The target is Guided entry of tail-anchored proteins factor 1.

Target sequence: LSRVFQKDADQETEMRTEIQNMKMELSTVSMMDEFARYARLERKINKMTDQLKTLGKKCKHVQQDCR

Starting antibody Fv, with the heavy (HC) and light (LC) chains each numbered sequentially: VH: QVQLQESGPGLVAPSQSLSITCTVSGFSLTSNNVNWVRQPPGKGLEWLGMIFKDGGTAYNSALKSRLSISKDNSKSQVFLKMNSLHTDDTARYYCARGPYAGLDYWGQGTTVTVSS VL: DIVLTQSPASLSASVGETVTITCRASGNIEDFLAWYQQKQGKSPQLLVYYASKLADGVPSRFSGSGSGTQYSLKINSLQPDDFGSYYCQHTLILPLTFGGGTKLEIK

Every structure and binding call here came from prediction, and nothing was measured.

In the first step, the binder carrying HC F52K and HC T57H was predicted to underperform the starting baseline by a wide margin. F52, in CDR-H2, had rested against target M24 and E25, while T57 only grazed target T28. The variant could not be placed reliably on the target. Lysine might look like a partner for E25, but it lacks the flat, nonpolar face that phenylalanine offered to methionine. That was a plausible cause, though T57H could have contributed.

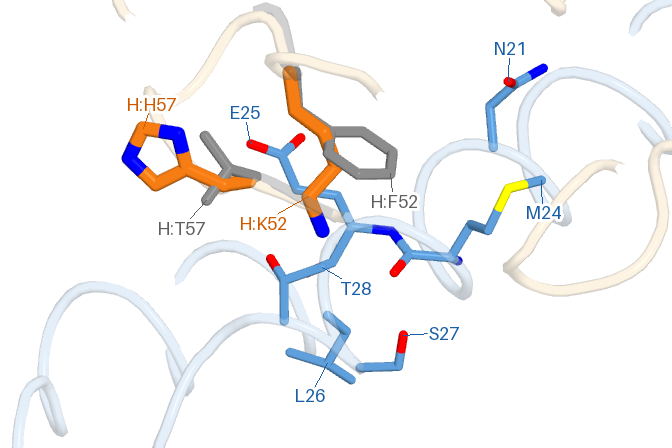
HC F52K and T57H overlaid on the earlier pose near target M24, E25 and T28, with old side chains gray, new ones orange and target residues blue. Dashes in these pictures mark polar contacts in a single prediction; only those that persist from model to model count as bonds in the text.

According to the prediction, HC G56D, HC P99Y and LC L94R together made the binder much worse at holding the target. HC P99 and LC L94, one from each CDR3, had both leaned on target M24, and HC G56 had skimmed target E25, T28 and R37. No dependable pose emerged. A bulky tyrosine and a charged arginine may have spoiled the nonpolar surroundings of M24, but the mutations were not tested separately.

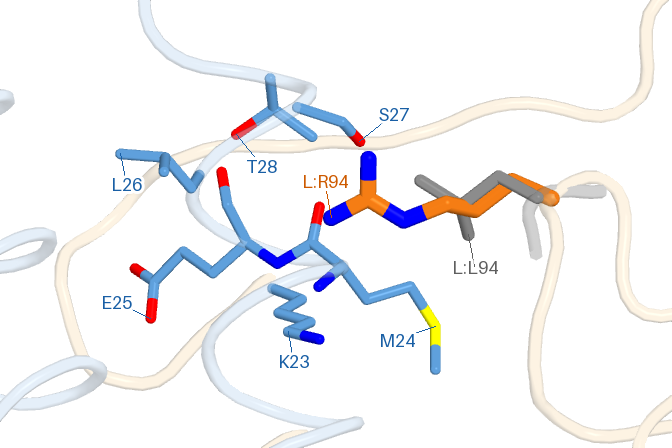
LC L94R overlaid on the earlier pose, with target K23 through T28.

With HC Y100N and LC Y50I, the binder was expected to bind better, and this became the baseline. Y100, in CDR-H3, had lain against target E14 and E18, whereas asparagine only brushed target T17. In CDR-L2, isoleucine kept the tyrosine's contact with target T13. These contacts did not explain the gain, although neighboring HC P99 now made a backbone hydrogen bond to target N21, and HC G56 made one to target E25. The loops may have settled more comfortably without the large ring at HC 100.

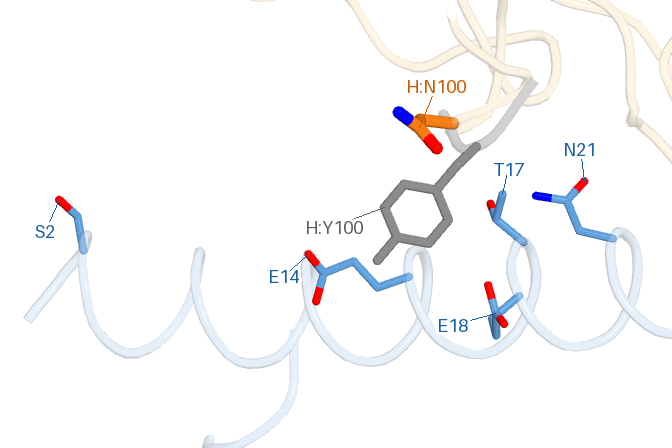
HC Y100N with target E14, T17, E18 and N21.

The variant with HC G55S, HC P99L and LC T91I was predicted to bind far less strongly, and its pose was unresolved. HC G55 had only light contact with target E25 and R37, as did LC T91 with target Q20 and M24. HC P99, however, supplied the backbone bond to target N21. Glycine and proline both have unusual backbone preferences, so replacing them may have reshaped the loops.

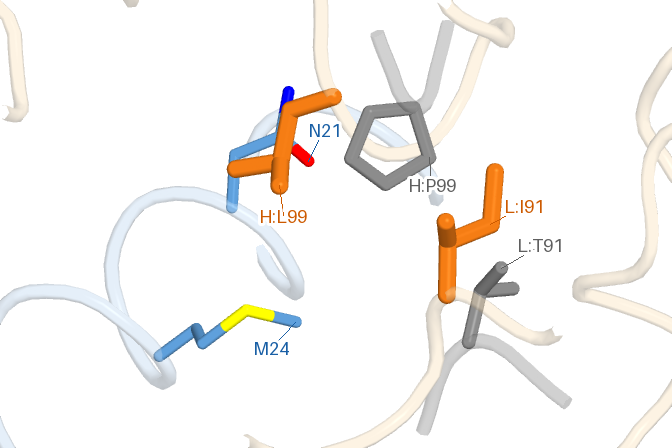
HC P99L and LC T91I with target N21 and M24.

The HC G56D plus LC I50T variant bound the target worse in the model and docked differently. G56 had bonded to target E25 through its backbone. The aspartate instead sat against target Q20, hydrogen-bonded to it and formed a salt bridge with target K23, while LC T50 lost steady contact with T13. An acid may have been unwelcome beside E25. The new salt bridge looked attractive, but it belonged to a less favorable arrangement overall.

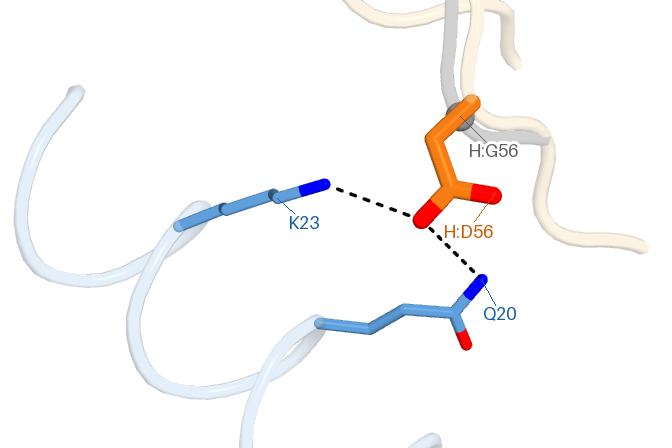
HC G56D with target Q20 and K23, the old binder overlaid on the new pose.

Next, the binder carrying HC F52Q and LC I93V fell far short of the baseline in predicted binding. LC I93 had been only at the fringe of target M24, and valine was a modest trim. HC F52 had packed on both M24 and E25, so swapping its ring for a polar amide was the likelier reason that no convincing complex formed.

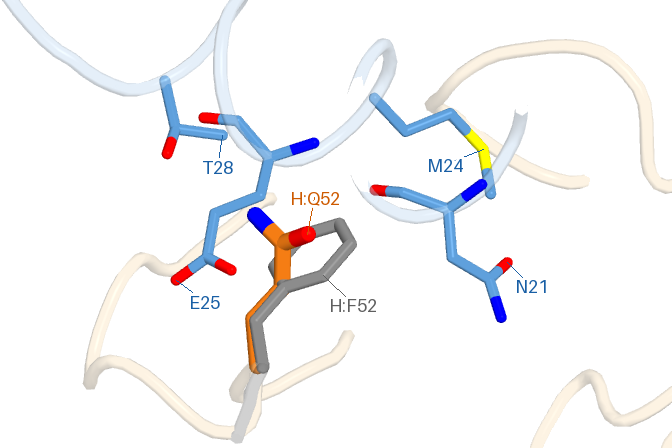
HC F52Q overlaid on the earlier pose near target N21, M24, E25 and T28.

The prediction had LC I50Y and LC L92P making the binder much worse at holding the target, with no trustworthy pose. I50 had contacted target T13, but so had tyrosine in the starting design. That cast suspicion on L92, in CDR-L3, which both packed against target Q20 and hydrogen-bonded to it through the backbone. Proline restricts backbone geometry and has no amide hydrogen, so it could have disrupted that arrangement.

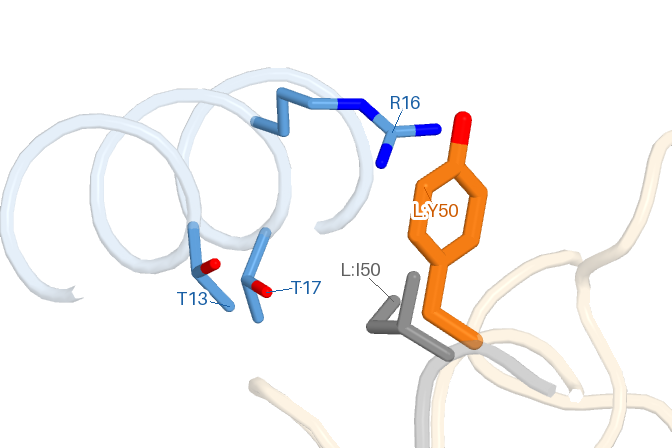
LC I50Y overlaid on the earlier pose near target T13, R16 and T17.

When HC F52A and LC L94A were made, modelled binding was far worse and the binder found no clear seat. Both original side chains had pressed on target M24, with F52 also covering E25. Alanine added neither charge nor bulk, so the simplest reading was that the methionine had lost too much of its hydrophobic cover.

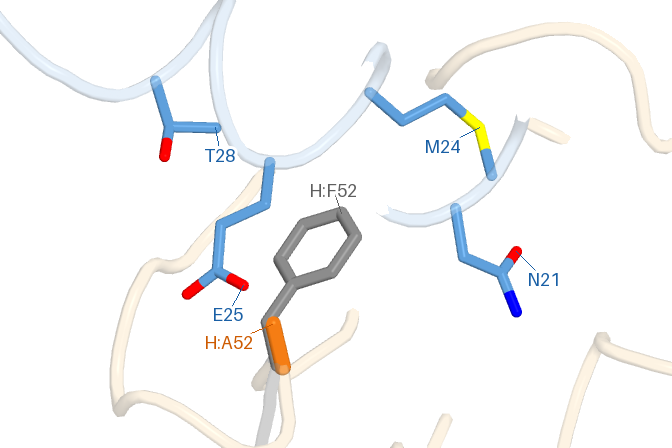
HC F52A overlaid on the earlier pose near target N21, M24, E25 and T28.

The HC F52S and LC Y49F variant was expected to bind much less strongly, again without a reliable pose. LC Y49, a framework residue lying against target T13, lost only its hydroxyl. HC 52 lost the whole ring that had met target M24 and E25. A small polar serine seemed a poor substitute, though a role for the Y49 hydroxyl could not be excluded.

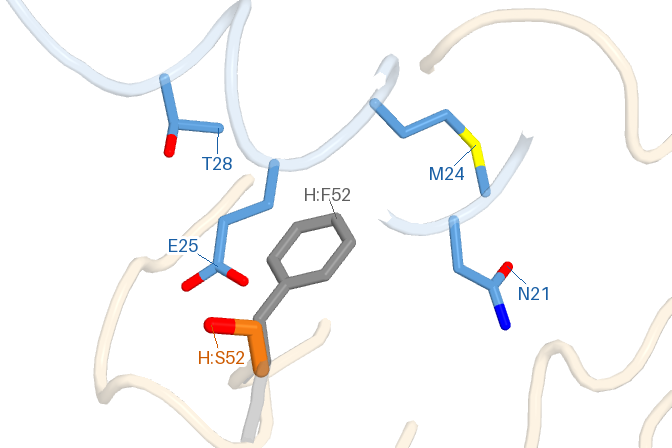
HC F52S overlaid on the earlier pose near target N21, M24, E25 and T28.

The variant combining HC G55R, HC G56D and LC F32W was computed to bind worse, in a different pose. HC R55 found no steady partner where glycine had skimmed target E25 and R37. HC D56 again traded the backbone bond to E25 for target Q20 and K23. In CDR-L1, W32 landed on target T28, whereas F32 had sat on Q20. Seeing the same relocation with different companion mutations suggested that the aspartate was driving it.

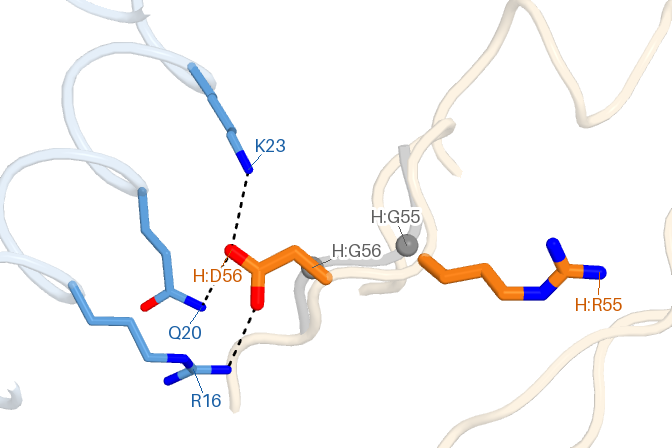
HC G55R and G56D with target R16, Q20 and K23, the old binder overlaid on the new pose.

Carrying HC F52P and LC I93V, the binder was predicted to underperform the baseline badly, and its placement was uncertain. Proline is nonpolar, but its small ring folds back onto the backbone and probably could not span target M24 and E25 as phenylalanine had. LC I93V, at the edge of M24, had also accompanied F52Q, so its own effect remained unknown.

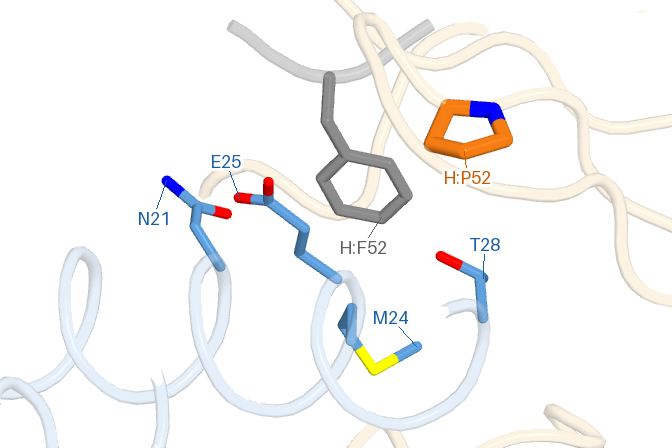
HC F52P with target N21, M24, E25 and T28.

By the prediction, HC G55W, LC F32T and LC L92S left the binder far worse at holding the target. LC F32 and L92 had both packed on target Q20, and both became small and polar. Meanwhile, tryptophan replaced a glycine close to target E25 and R37. Either lost packing or crowding in CDR-H2 could explain the absence of a credible pose.

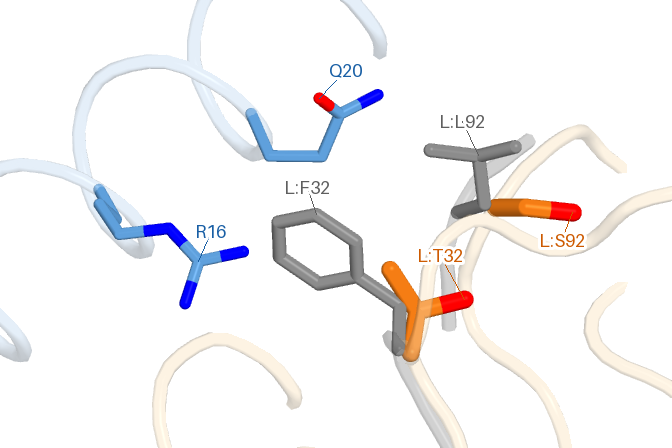
LC L92S and F32T overlaid on the earlier pose near target R16 and Q20.

With HC G56W and LC K53A in place, the binder was expected to bind worse. The pose shifted, and the tryptophan settled on target M32 in place of glycine's backbone bond to E25. HC D54 also lost its backbone bonds to target E25 and R37, and LC A53 gave up the lysine's contact with target T13. The new hydrophobic contact apparently did not repay those losses.

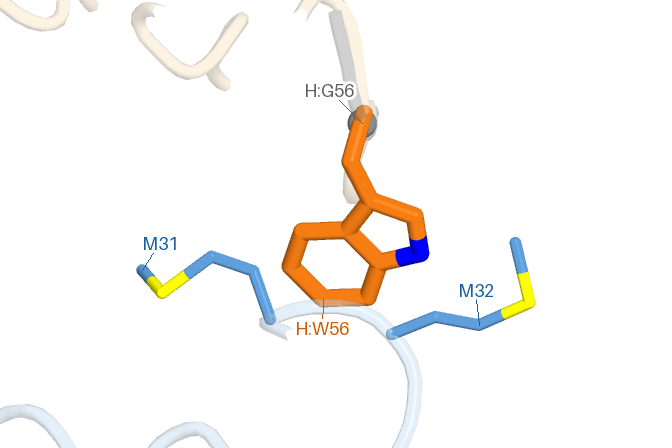
HC G56W with target M31 and M32, the old binder overlaid on the new pose.

The HC D54S and LC L92I variant was predicted to bind more strongly, and it took over as the baseline. D54 had made backbone bonds to target E25 and R37, but it also held a negative charge close to E25. Serine removed that repulsion and hydrogen-bonded to the glutamate. LC I92 preserved both the packing and the backbone bond at target Q20. Charge relief was therefore the more natural explanation, although neither mutation was isolated.

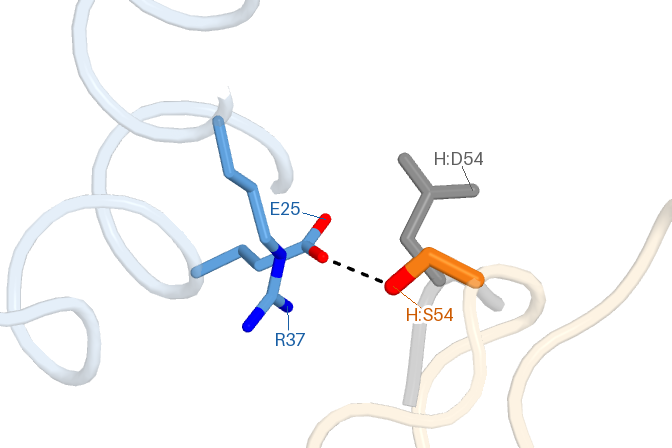
HC D54S with target E25 and R37.

The variant with HC G56R, LC I50Y and LC I92F bound the target better in the model and was carried forward. G56 by then only grazed target R37. Arginine stretched along target E25, T28, V29 and R37, hydrogen-bonded to both the side chain and backbone of T28, and formed a salt bridge with target E34. A long, flexible, positive side chain seemed to suit this spot, despite the nearby like charge of R37.

On the light chain, Y50 packed on target T13, where isoleucine had been left with only glancing contact, and F92 kept both interactions with target Q20. HC A101 gained contact with target T17, while LC K53 lost T13. The arginine made the most visible difference, but the credit belonged to the set.

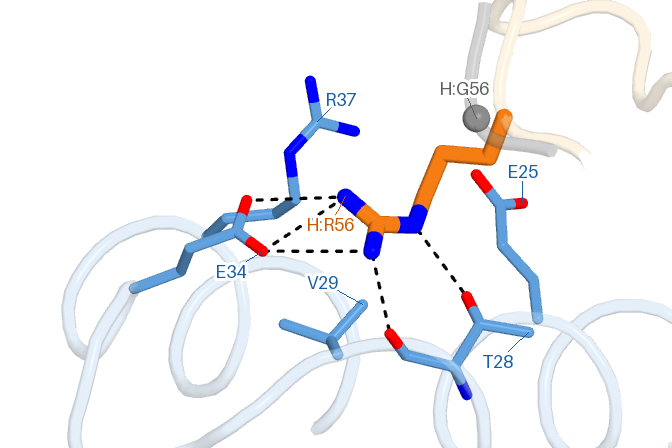
HC G56R with target E25, T28, V29, E34 and R37.

The binder carrying HC F52K, LC Y50H and LC S52M was predicted to fall far below the baseline, with no well-defined pose, and was not kept. LC S52 had no steady target contact, and histidine may have weakened the packing of LC Y50 on target T13. HC F52K again removed the ring from target M24 and E25, a loss that the improved CDR-H2 apparently could not offset.

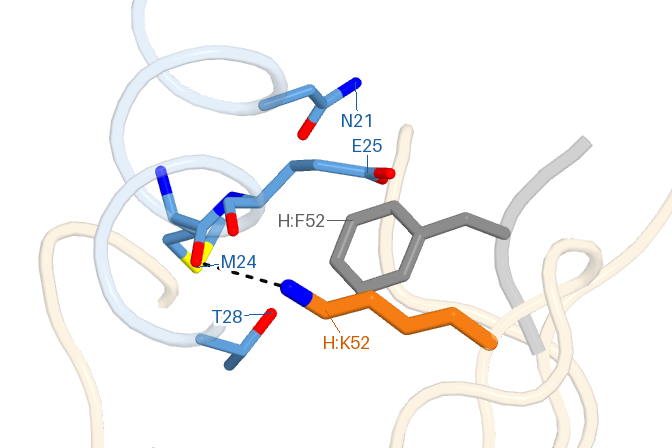
HC F52K with target N21, M24, E25 and T28.

The best design overall was the one from the G56R step. It differed from the start by HC D54S, G56R and Y100N and by LC L92F, with LC 50 back to tyrosine. Its predicted binding was far better than the starting design's, though the modelled interface was only moderately certain.

Final sequences: VH: QVQLQESGPGLVAPSQSLSITCTVSGFSLTSNNVNWVRQPPGKGLEWLGMIFKSGRTAYNSALKSRLSISKDNSKSQVFLKMNSLHTDDTARYYCARGPNAGLDYWGQGTTVTVSS VL: DIVLTQSPASLSASVGETVTITCRASGNIEDFLAWYQQKQGKSPQLLVYYASKLADGVPSRFSGSGSGTQYSLKINSLQPDDFGSYYCQHTFILPLTFGGGTKLEIK

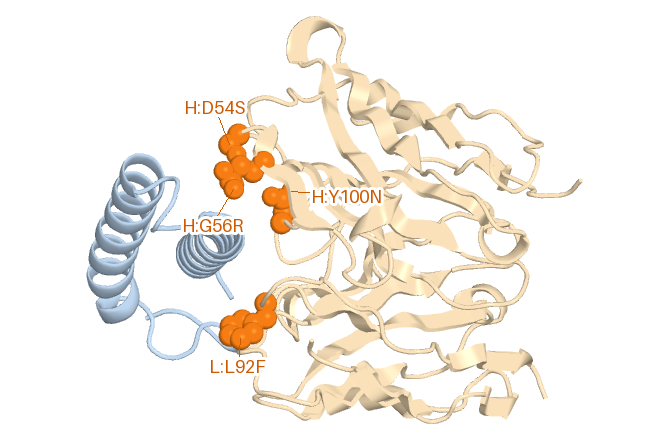
The whole final complex, with the target pale blue, the binder pale orange and side chains that differ from the start as orange spheres.

For this target, the predictions favor hydrophobic cover around its M24, supplied by HC F52 with LC L94 and L96. Every variant that replaced HC F52 fared far worse, though each carried other mutations too. At target Q20, they favor the ring of LC F32 and a sizeable nonpolar side chain at LC 92 (leucine, isoleucine or phenylalanine) that preserves the backbone hydrogen bond. Tyrosine or isoleucine at LC 50 served against target T13, while HC P99 and A101 held target N21 and T17, with no need for a ring at HC 100.

The target's acidic residues were best met by positive or neutral polar partners: HC K53 for E18, HC S54 for E25, and HC R56 reaching past T28 to E34. The predictions argue against acids at HC 54 or 56, tryptophan at HC 56, proline or serine at LC 92, and small or charged replacements around target M24. They also support leaving HC G55 and P99 alone, since no variant that changed either one improved.